The starting design was a nanobody (VHH) directed at the chaperone modulatory protein CbpM from Rhodobacterales. All structures and outcomes were computational predictions, and no binding was measured.

Target sequence, possibly a single domain: MTSQTTLTKTRLLDGKWEGVLTVPETAPAPQIEVLVDDHRIENVEVHAAEGTGRWTLRVPIPPEAISDGMQVFVIRDRADENRVLNSFCILAGEMLSDTLQAEVTLLRAELDMLKRAFRRHCVESGDA

Starting nanobody: QVQLVESGGGLVQAGGSLRLSCAASGSISRINSMGWYRQAPGKERELVAAITSGGRTIYADSVKGRFTISRDNAKNTVYLQMNSLKPEDTAVYYCNFEQVEGGSEIIVLDNYWGKGTPVTVSS

Structure prediction before any mutation:
Amino acid sequence: MTSQTTLTKTRLLDGKWEGVLTVPETAPAPQIEVLVDDHRIENVEVHAAEGTGRWTLRVPIPPEAISDGMQVFVIRDRADENRVLNSFCILAGEMLSDTLQAEVTLLRAELDMLKRAFRRHCVESGDA
Amino acid sequence: QVQLVESGGGLVQAGGSLRLSCAASGSISRINSMGWYRQAPGKERELVAAITSGGRTIYADSVKGRFTISRDNAKNTVYLQMNSLKPEDTAVYYCNFEQVEGGSEIIVLDNYWGKGTPVTVSS
């Protein structure tokens, strides 16, 4: 089994989303980028944790990201071609409905599939 | 806190079938959706199928009619039945659980991922 860096959430506390990064080998410290609406979040912390190849990630949540509606955070590994390691959403206001939450997840997934298909088409036709 | 374990992958000839399973353990709260993603070498991870808490499903166009996603709520387990497999389905398959966390005014949808199970379809 080929292993890649993984990220598992542990908690959200004091305005910080926290998780554990597991790297597959004796790799250097993970290089992590976090985006909200395509803007980089500053002051993302990565610290060595107990156990070989384990690191703690702390993502400060900007206060302006906590508002009515939905904010999507994407966590990427800069050392692995910006592969998405994990993501989370913060919802407030009318977005708290169970039915709407599930439908938004499906619509986001459908949109993402369409964006990938369009990019593949452009590369194959030379329009990149 | 939450751990996902995939099983059911392996080597199969084109036209064959496999059934993937993914069980969640640990502190499980309200699940918003479960799904399967795959990543072939040199390609981006892509959604294969997802199922919501209400039973709604979505499939990638490339697998519609061949793959079926289902869940067992009592066991916190999601399944992917893969029929009529093609060499193009060769990838590492990852399961995903999206959980609802937080309180009455603000919630967080958190994603948990399995370590992946390789599937190889030979011609």

Residues were numbered sequentially along each chain, without an antibody numbering scheme. The nanobody's CDR3 loop ran along a target strand, with Ile107 and Leu109 forming backbone hydrogen bonds to target Leu91 and Cys89. Binder Glu101, Asp110 and Tyr112 gathered around target Lys9. CDR1, CDR2 and the framework lay against a target helix containing Gln101, Thr105 and Leu106.

## Step 1: L109W

The predicted effect of L109W was strongly negative. Binder Leu109 had rested against target Cys89 and Leu91, whereas the variant could not be placed reliably. The indole ring was probably too bulky for this site beside the paired strands.

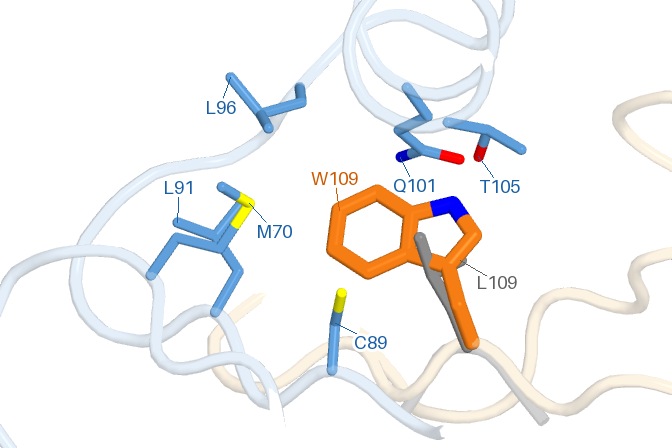
L109W near target Cys89 and Leu91, with the old side chain in gray, the new one in orange and target residues in blue. Throughout, dashed lines are the polar contacts of just the one model drawn; the text goes by what most predictions agree on, which may be fewer bonds.

## Step 2: E101R and E105D

Together, E101R and E105D were computed to be highly unfavorable. Binder Glu101 had formed a salt bridge with target Lys9, while binder Glu105 had only grazed the target around Leu96. No dependable arrangement emerged, possibly in part because arginine brought a like charge toward the lysine.

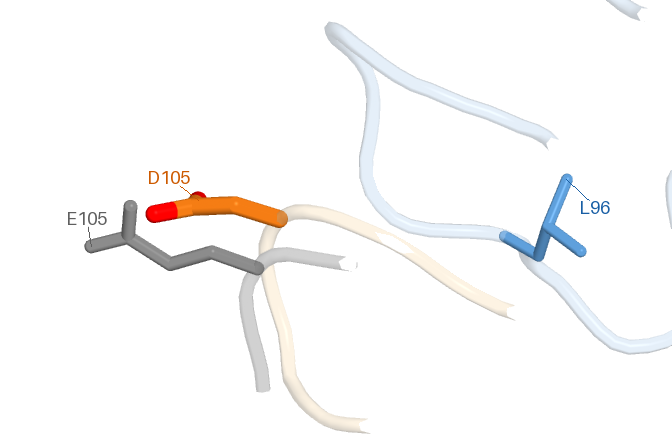
E105D beside target Leu96.

## Step 3: S104Y and N111M

S104Y with N111M had a negative predicted effect. Binder Met111 lay against target Arg108 but lost the hydrogen bonds that asparagine had made to target Asn86 and Ser87, which may have been the main cost. Binder position 104 remained peripheral as tyrosine.

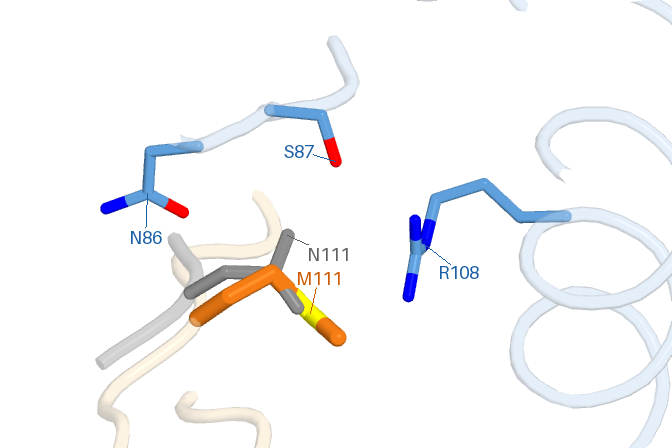
N111M with target Asn86, Ser87 and Arg108.

## Step 4: Y112N

For Y112N, the predicted effect was sharply negative. Binder Tyr112 had leaned on target Lys9, and without it the model found no convincing complex. An aromatic ring can cover the hydrocarbon stem of a lysine, which a short amide probably could not do.

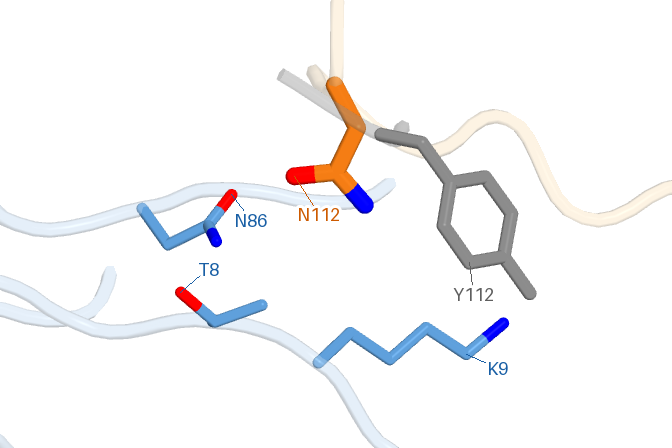
Y112N with target Thr8, Lys9 and Asn86.

## Step 5: E101L and Y112I

The pair E101L and Y112I was computed to be very unfavorable. It removed both the salt bridge from binder Glu101 and the aromatic contact at target Lys9, leaving the nanobody's placement uncertain. Aliphatic side chains appeared to be poor substitutes, although their effects were not separated.

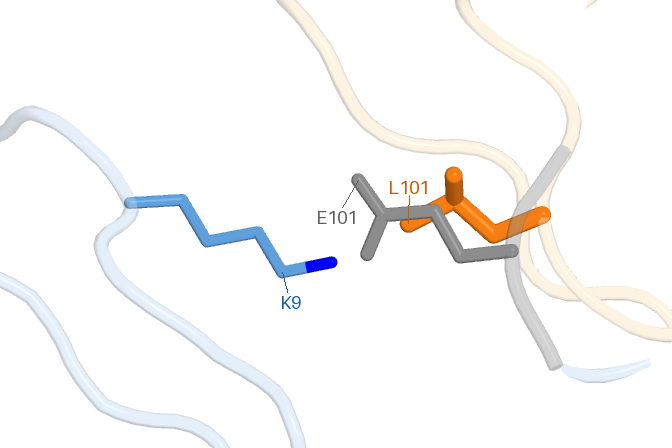
E101L beside target Lys9.

## Step 6: E101R and S104R

Combining E101R with S104R gave a negative predicted effect. Binder Arg101 only brushed target Lys9, with the salt bridge gone, and binder Arg104 added little contact. The penalty was milder than in step 2, which shared E101R, for reasons the contacts did not reveal.

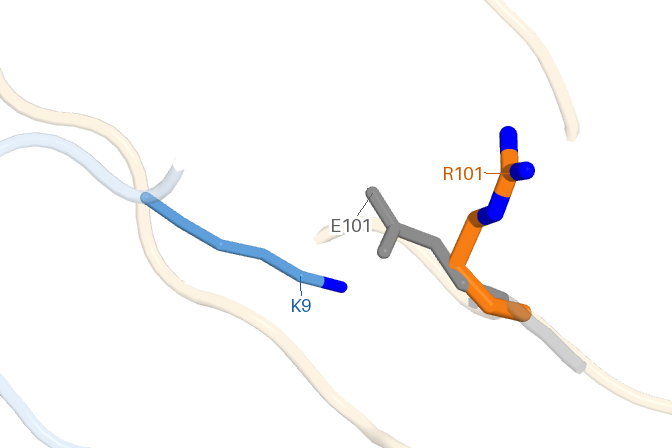
E101R beside target Lys9.

## Step 7: E98L and Y112R

E98L and Y112R were jointly computed to be strongly unfavorable. Binder Glu98 had hydrogen-bonded to target Thr105, and binder Tyr112 had covered target Lys9. The variant had no reliable placement, plausibly because leucine could not make that bond and arginine put positive charge near the lysine.

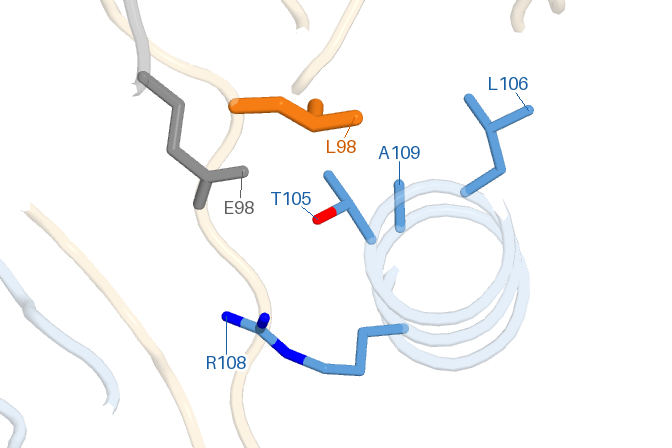
E98L overlaid on the earlier design's pose, near target Thr105 and Arg108.

## Step 8: I107V and D110N

The predicted effect of I107V with D110N was positive, and this variant replaced the starting design as the running best. Binder Val107 kept the backbone bond to target Leu91, though its smaller side chain packed less widely. Binder Asn110 gave up the salt bridge to target Lys9 but still lay against it and bonded to target Trp17.

Elsewhere, binder Glu105 gained a backbone bond to target Gly93, binder Val108 reached target Leu12, and binder Arg45 no longer sat near the like-charged target Arg83. CDR3 may have seated more fully, but neither mutation could be credited alone.

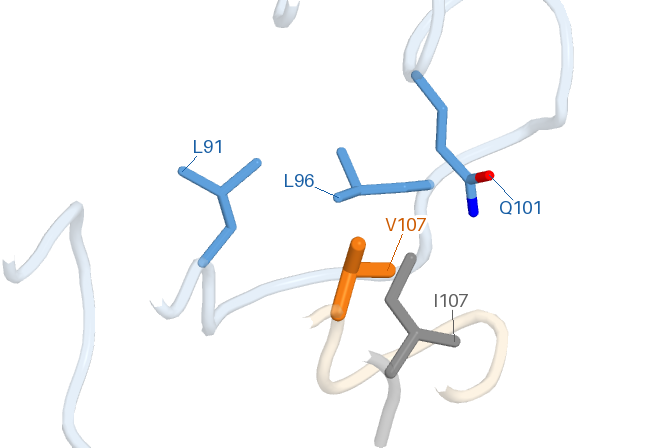
I107V with target Leu91, Leu96 and Gln101.

## Step 9: N32W

N32W was computed to be favorable and was carried forward with I107V and D110N. In the previous running best, binder Asn32 had only skimmed the helix. Tryptophan packed against target Leu91, Gln101 and Val104 and hydrogen-bonded to target Thr105, apparently filling a space between strand and helix.

The nanobody shifted, bringing its Tyr37 to target Arg108 and Ala109, while its Leu47 left target Met113.

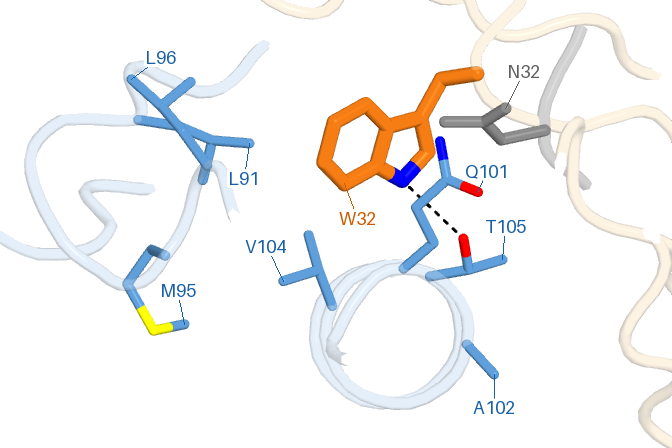
N32W among target Leu91, Gln101, Val104 and Thr105.

## Step 10: I58N and I106Y

Against the new running best, I58N with I106Y had a negative predicted effect. Binder Ile58 had covered target Ala102, Thr105 and Leu106, whereas asparagine made no lasting contact. Binder Tyr106 kept target Ile66 and added target Ile90 and Ala92, and the nanobody moved. The loss of nonpolar packing on the helix may have outweighed that gain.

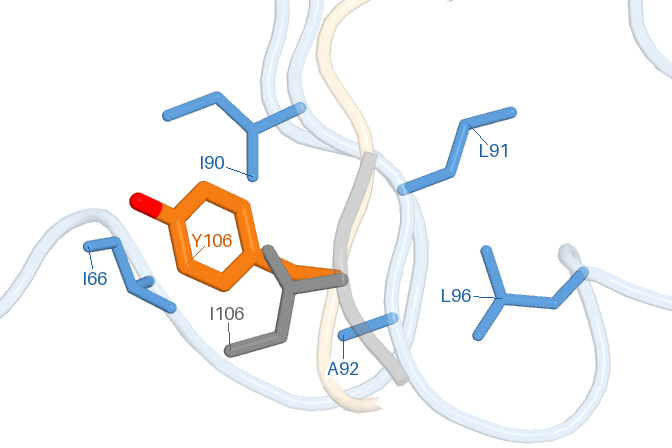
I106Y with target Ile66, Ile90 and Ala92.

## Step 11: E98R and E101S

E98R plus E101S was computed to be highly unfavorable. In the running best, binder Glu98 and Glu101 had formed salt bridges with target Arg108 and Lys9, and both were lost. Binder Arg98 paired with target Glu110 instead, and binder Trp32 left its site as the pose changed. The acids therefore probably helped set the nanobody's register.

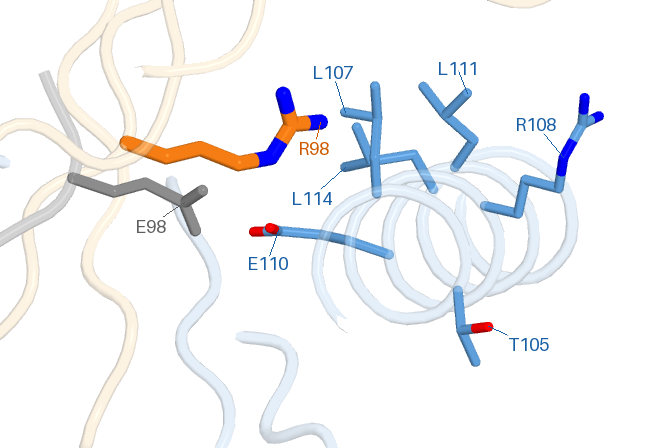
E98R with target Leu107, Arg108 and Glu110.

## Step 12: L109D and N111E

A large negative effect was predicted for L109D with N111E. Both new acids formed salt bridges with target Arg108. However, binder position 109 lost its packing against target Cys89 and Leu91, position 111 lost its bond to target Asn86, and binder Tyr37 no longer bonded to the arginine. Extra charge pairs seemed unable to repay these losses.

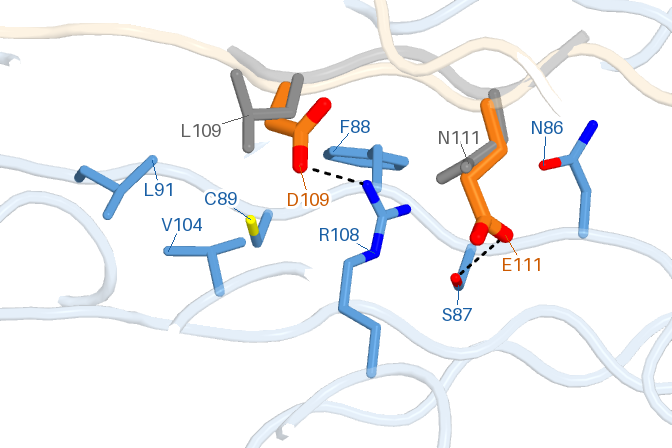
L109D and N111E with target Asn86, Cys89, Leu91 and Arg108.

## Step 13: W32Q and L109I

W32Q with L109I was computed to be unfavorable. Binder Gln32 made only glancing contact where tryptophan had spanned strand and helix, and the nanobody shifted. Binder Ile109 retained the backbone bond to target Cys89 but no longer packed against it. The result was consistent with step 9, although either mutation could have contributed.

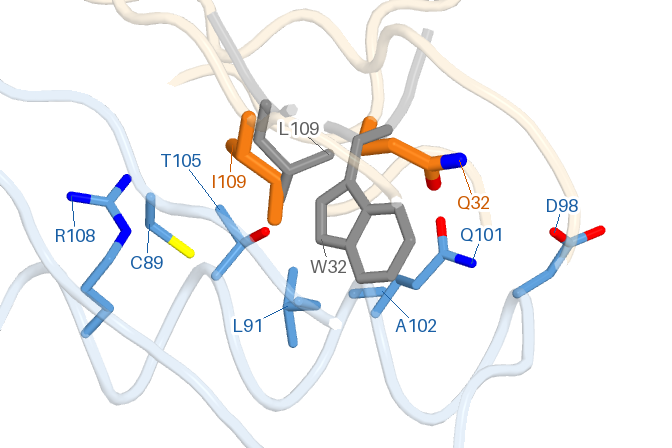
W32Q and L109I with target Cys89, Leu91, Gln101 and Thr105.

## Step 14: L109K and N110D

The predicted effect of L109K and N110D was severely negative, and no trustworthy complex resulted. Aspartate at binder position 110 had been compatible with the starting pose. The likelier cause was therefore lysine, which replaced leucine's nonpolar contacts with a positive charge near target Arg108.

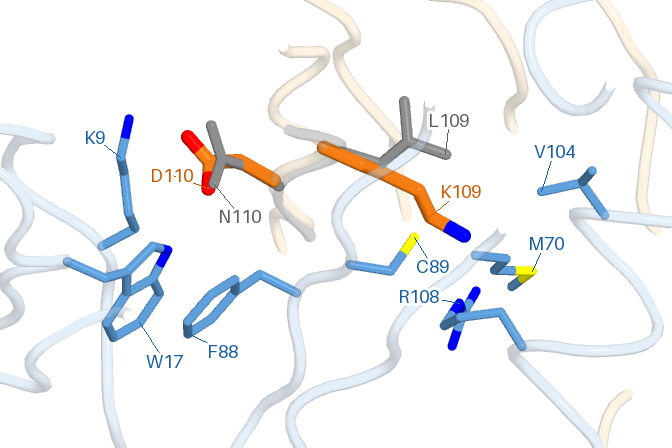
L109K and N110D overlaid on the earlier design's pose, with target Lys9, Trp17, Cys89 and Arg108.

## Step 15: S53N and Y112K

S53N together with Y112K was computed to be very unfavorable. Binder Asn53 lost serine's hydrogen bond to target Gln101, and binder Lys112 made no consistent contact where tyrosine had met target Lys9. Repulsion between the lysines may have compounded the loss of the ring.

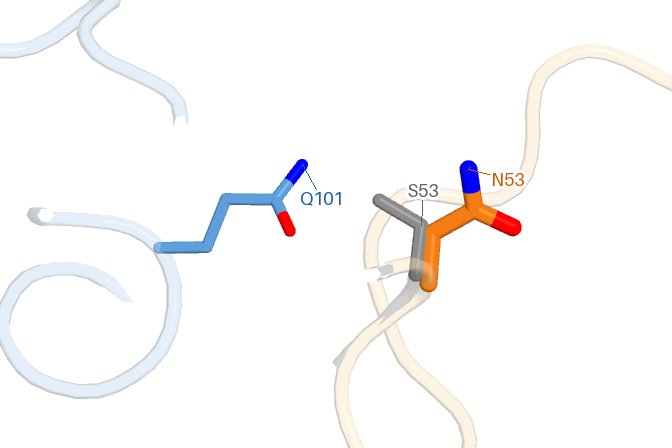
S53N beside target Gln101.

## Step 16: E98L

On its own, E98L had a strongly negative predicted effect. It removed the salt bridge to target Arg108, and the nanobody could no longer be positioned with confidence. This single mutation supported a role for the acid that steps 7 and 11 had not isolated.

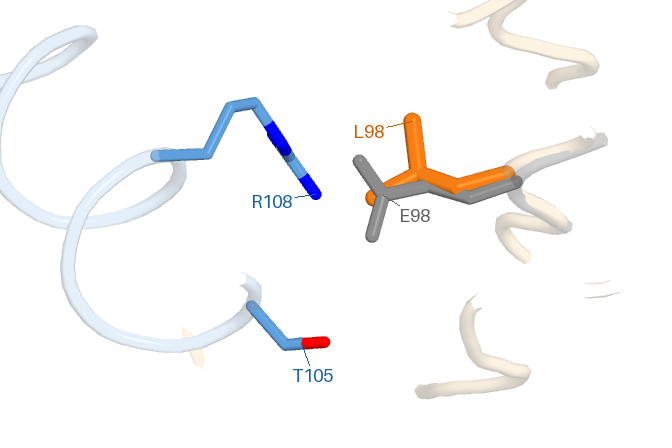
E98L overlaid on the earlier design's pose, with target Thr105 and Arg108.

## Step 17: I106G and L109K

I106G with L109K was computed to be highly unfavorable. Binder Ile106 had touched target Ile66, and binder Leu109 had rested on target Cys89 and Leu91. Without them no credible arrangement was found, perhaps because glycine loosened the loop while lysine put charge on a nonpolar patch.

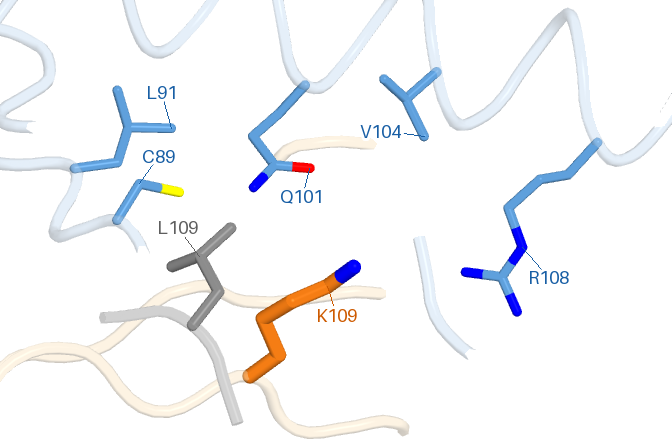
L109K with target Cys89, Leu91 and Arg108.

## Final design and interface preferences

The best design overall came from step 9 and carried N32W, I107V and D110N. It was computed to be far more favorable than the start, with a confidently predicted interface.

Final nanobody: QVQLVESGGGLVQAGGSLRLSCAASGSISRIWSMGWYRQAPGKERELVAAITSGGRTIYADSVKGRFTISRDNAKNTVYLQMNSLKPEDTAVYYCNFEQVEGGSEIVVLNNYWGKGTPVTVSS

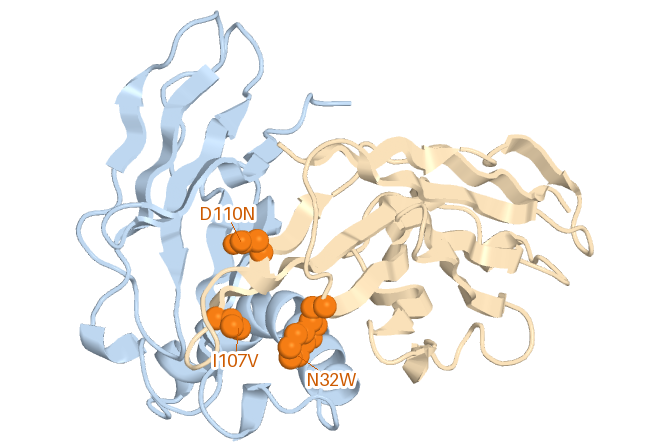
The final complex, with the target in pale blue, the binder in pale orange and the N32W, I107V and D110N side chains as orange spheres.

The predictions favored a CDR3 that paired its backbone with target Cys89 and Leu91 and presented nonpolar side chains at binder positions 106 to 109, particularly leucine at 109. Binder Val107 and Asn110 were favored as a pair, and binder Asn111 supplied hydrogen bonds to target Asn86 and Ser87. Target Lys9 was best matched by an acid at binder position 101 and tyrosine at 112, and target Arg108 by an acid at binder position 98. Along the helix, the favored binder had a large aromatic residue at 32, a small hydrogen-bonding one at 53 and a hydrophobic one at 58, although positions 53, 58, 101, 106 and 111 were varied only alongside others.

The predictions argued against bulk or charge at binder position 109, replacing binder Tyr112, and neutralizing or reversing the acids at binder positions 98 and 101, even where new salt bridges formed in exchange.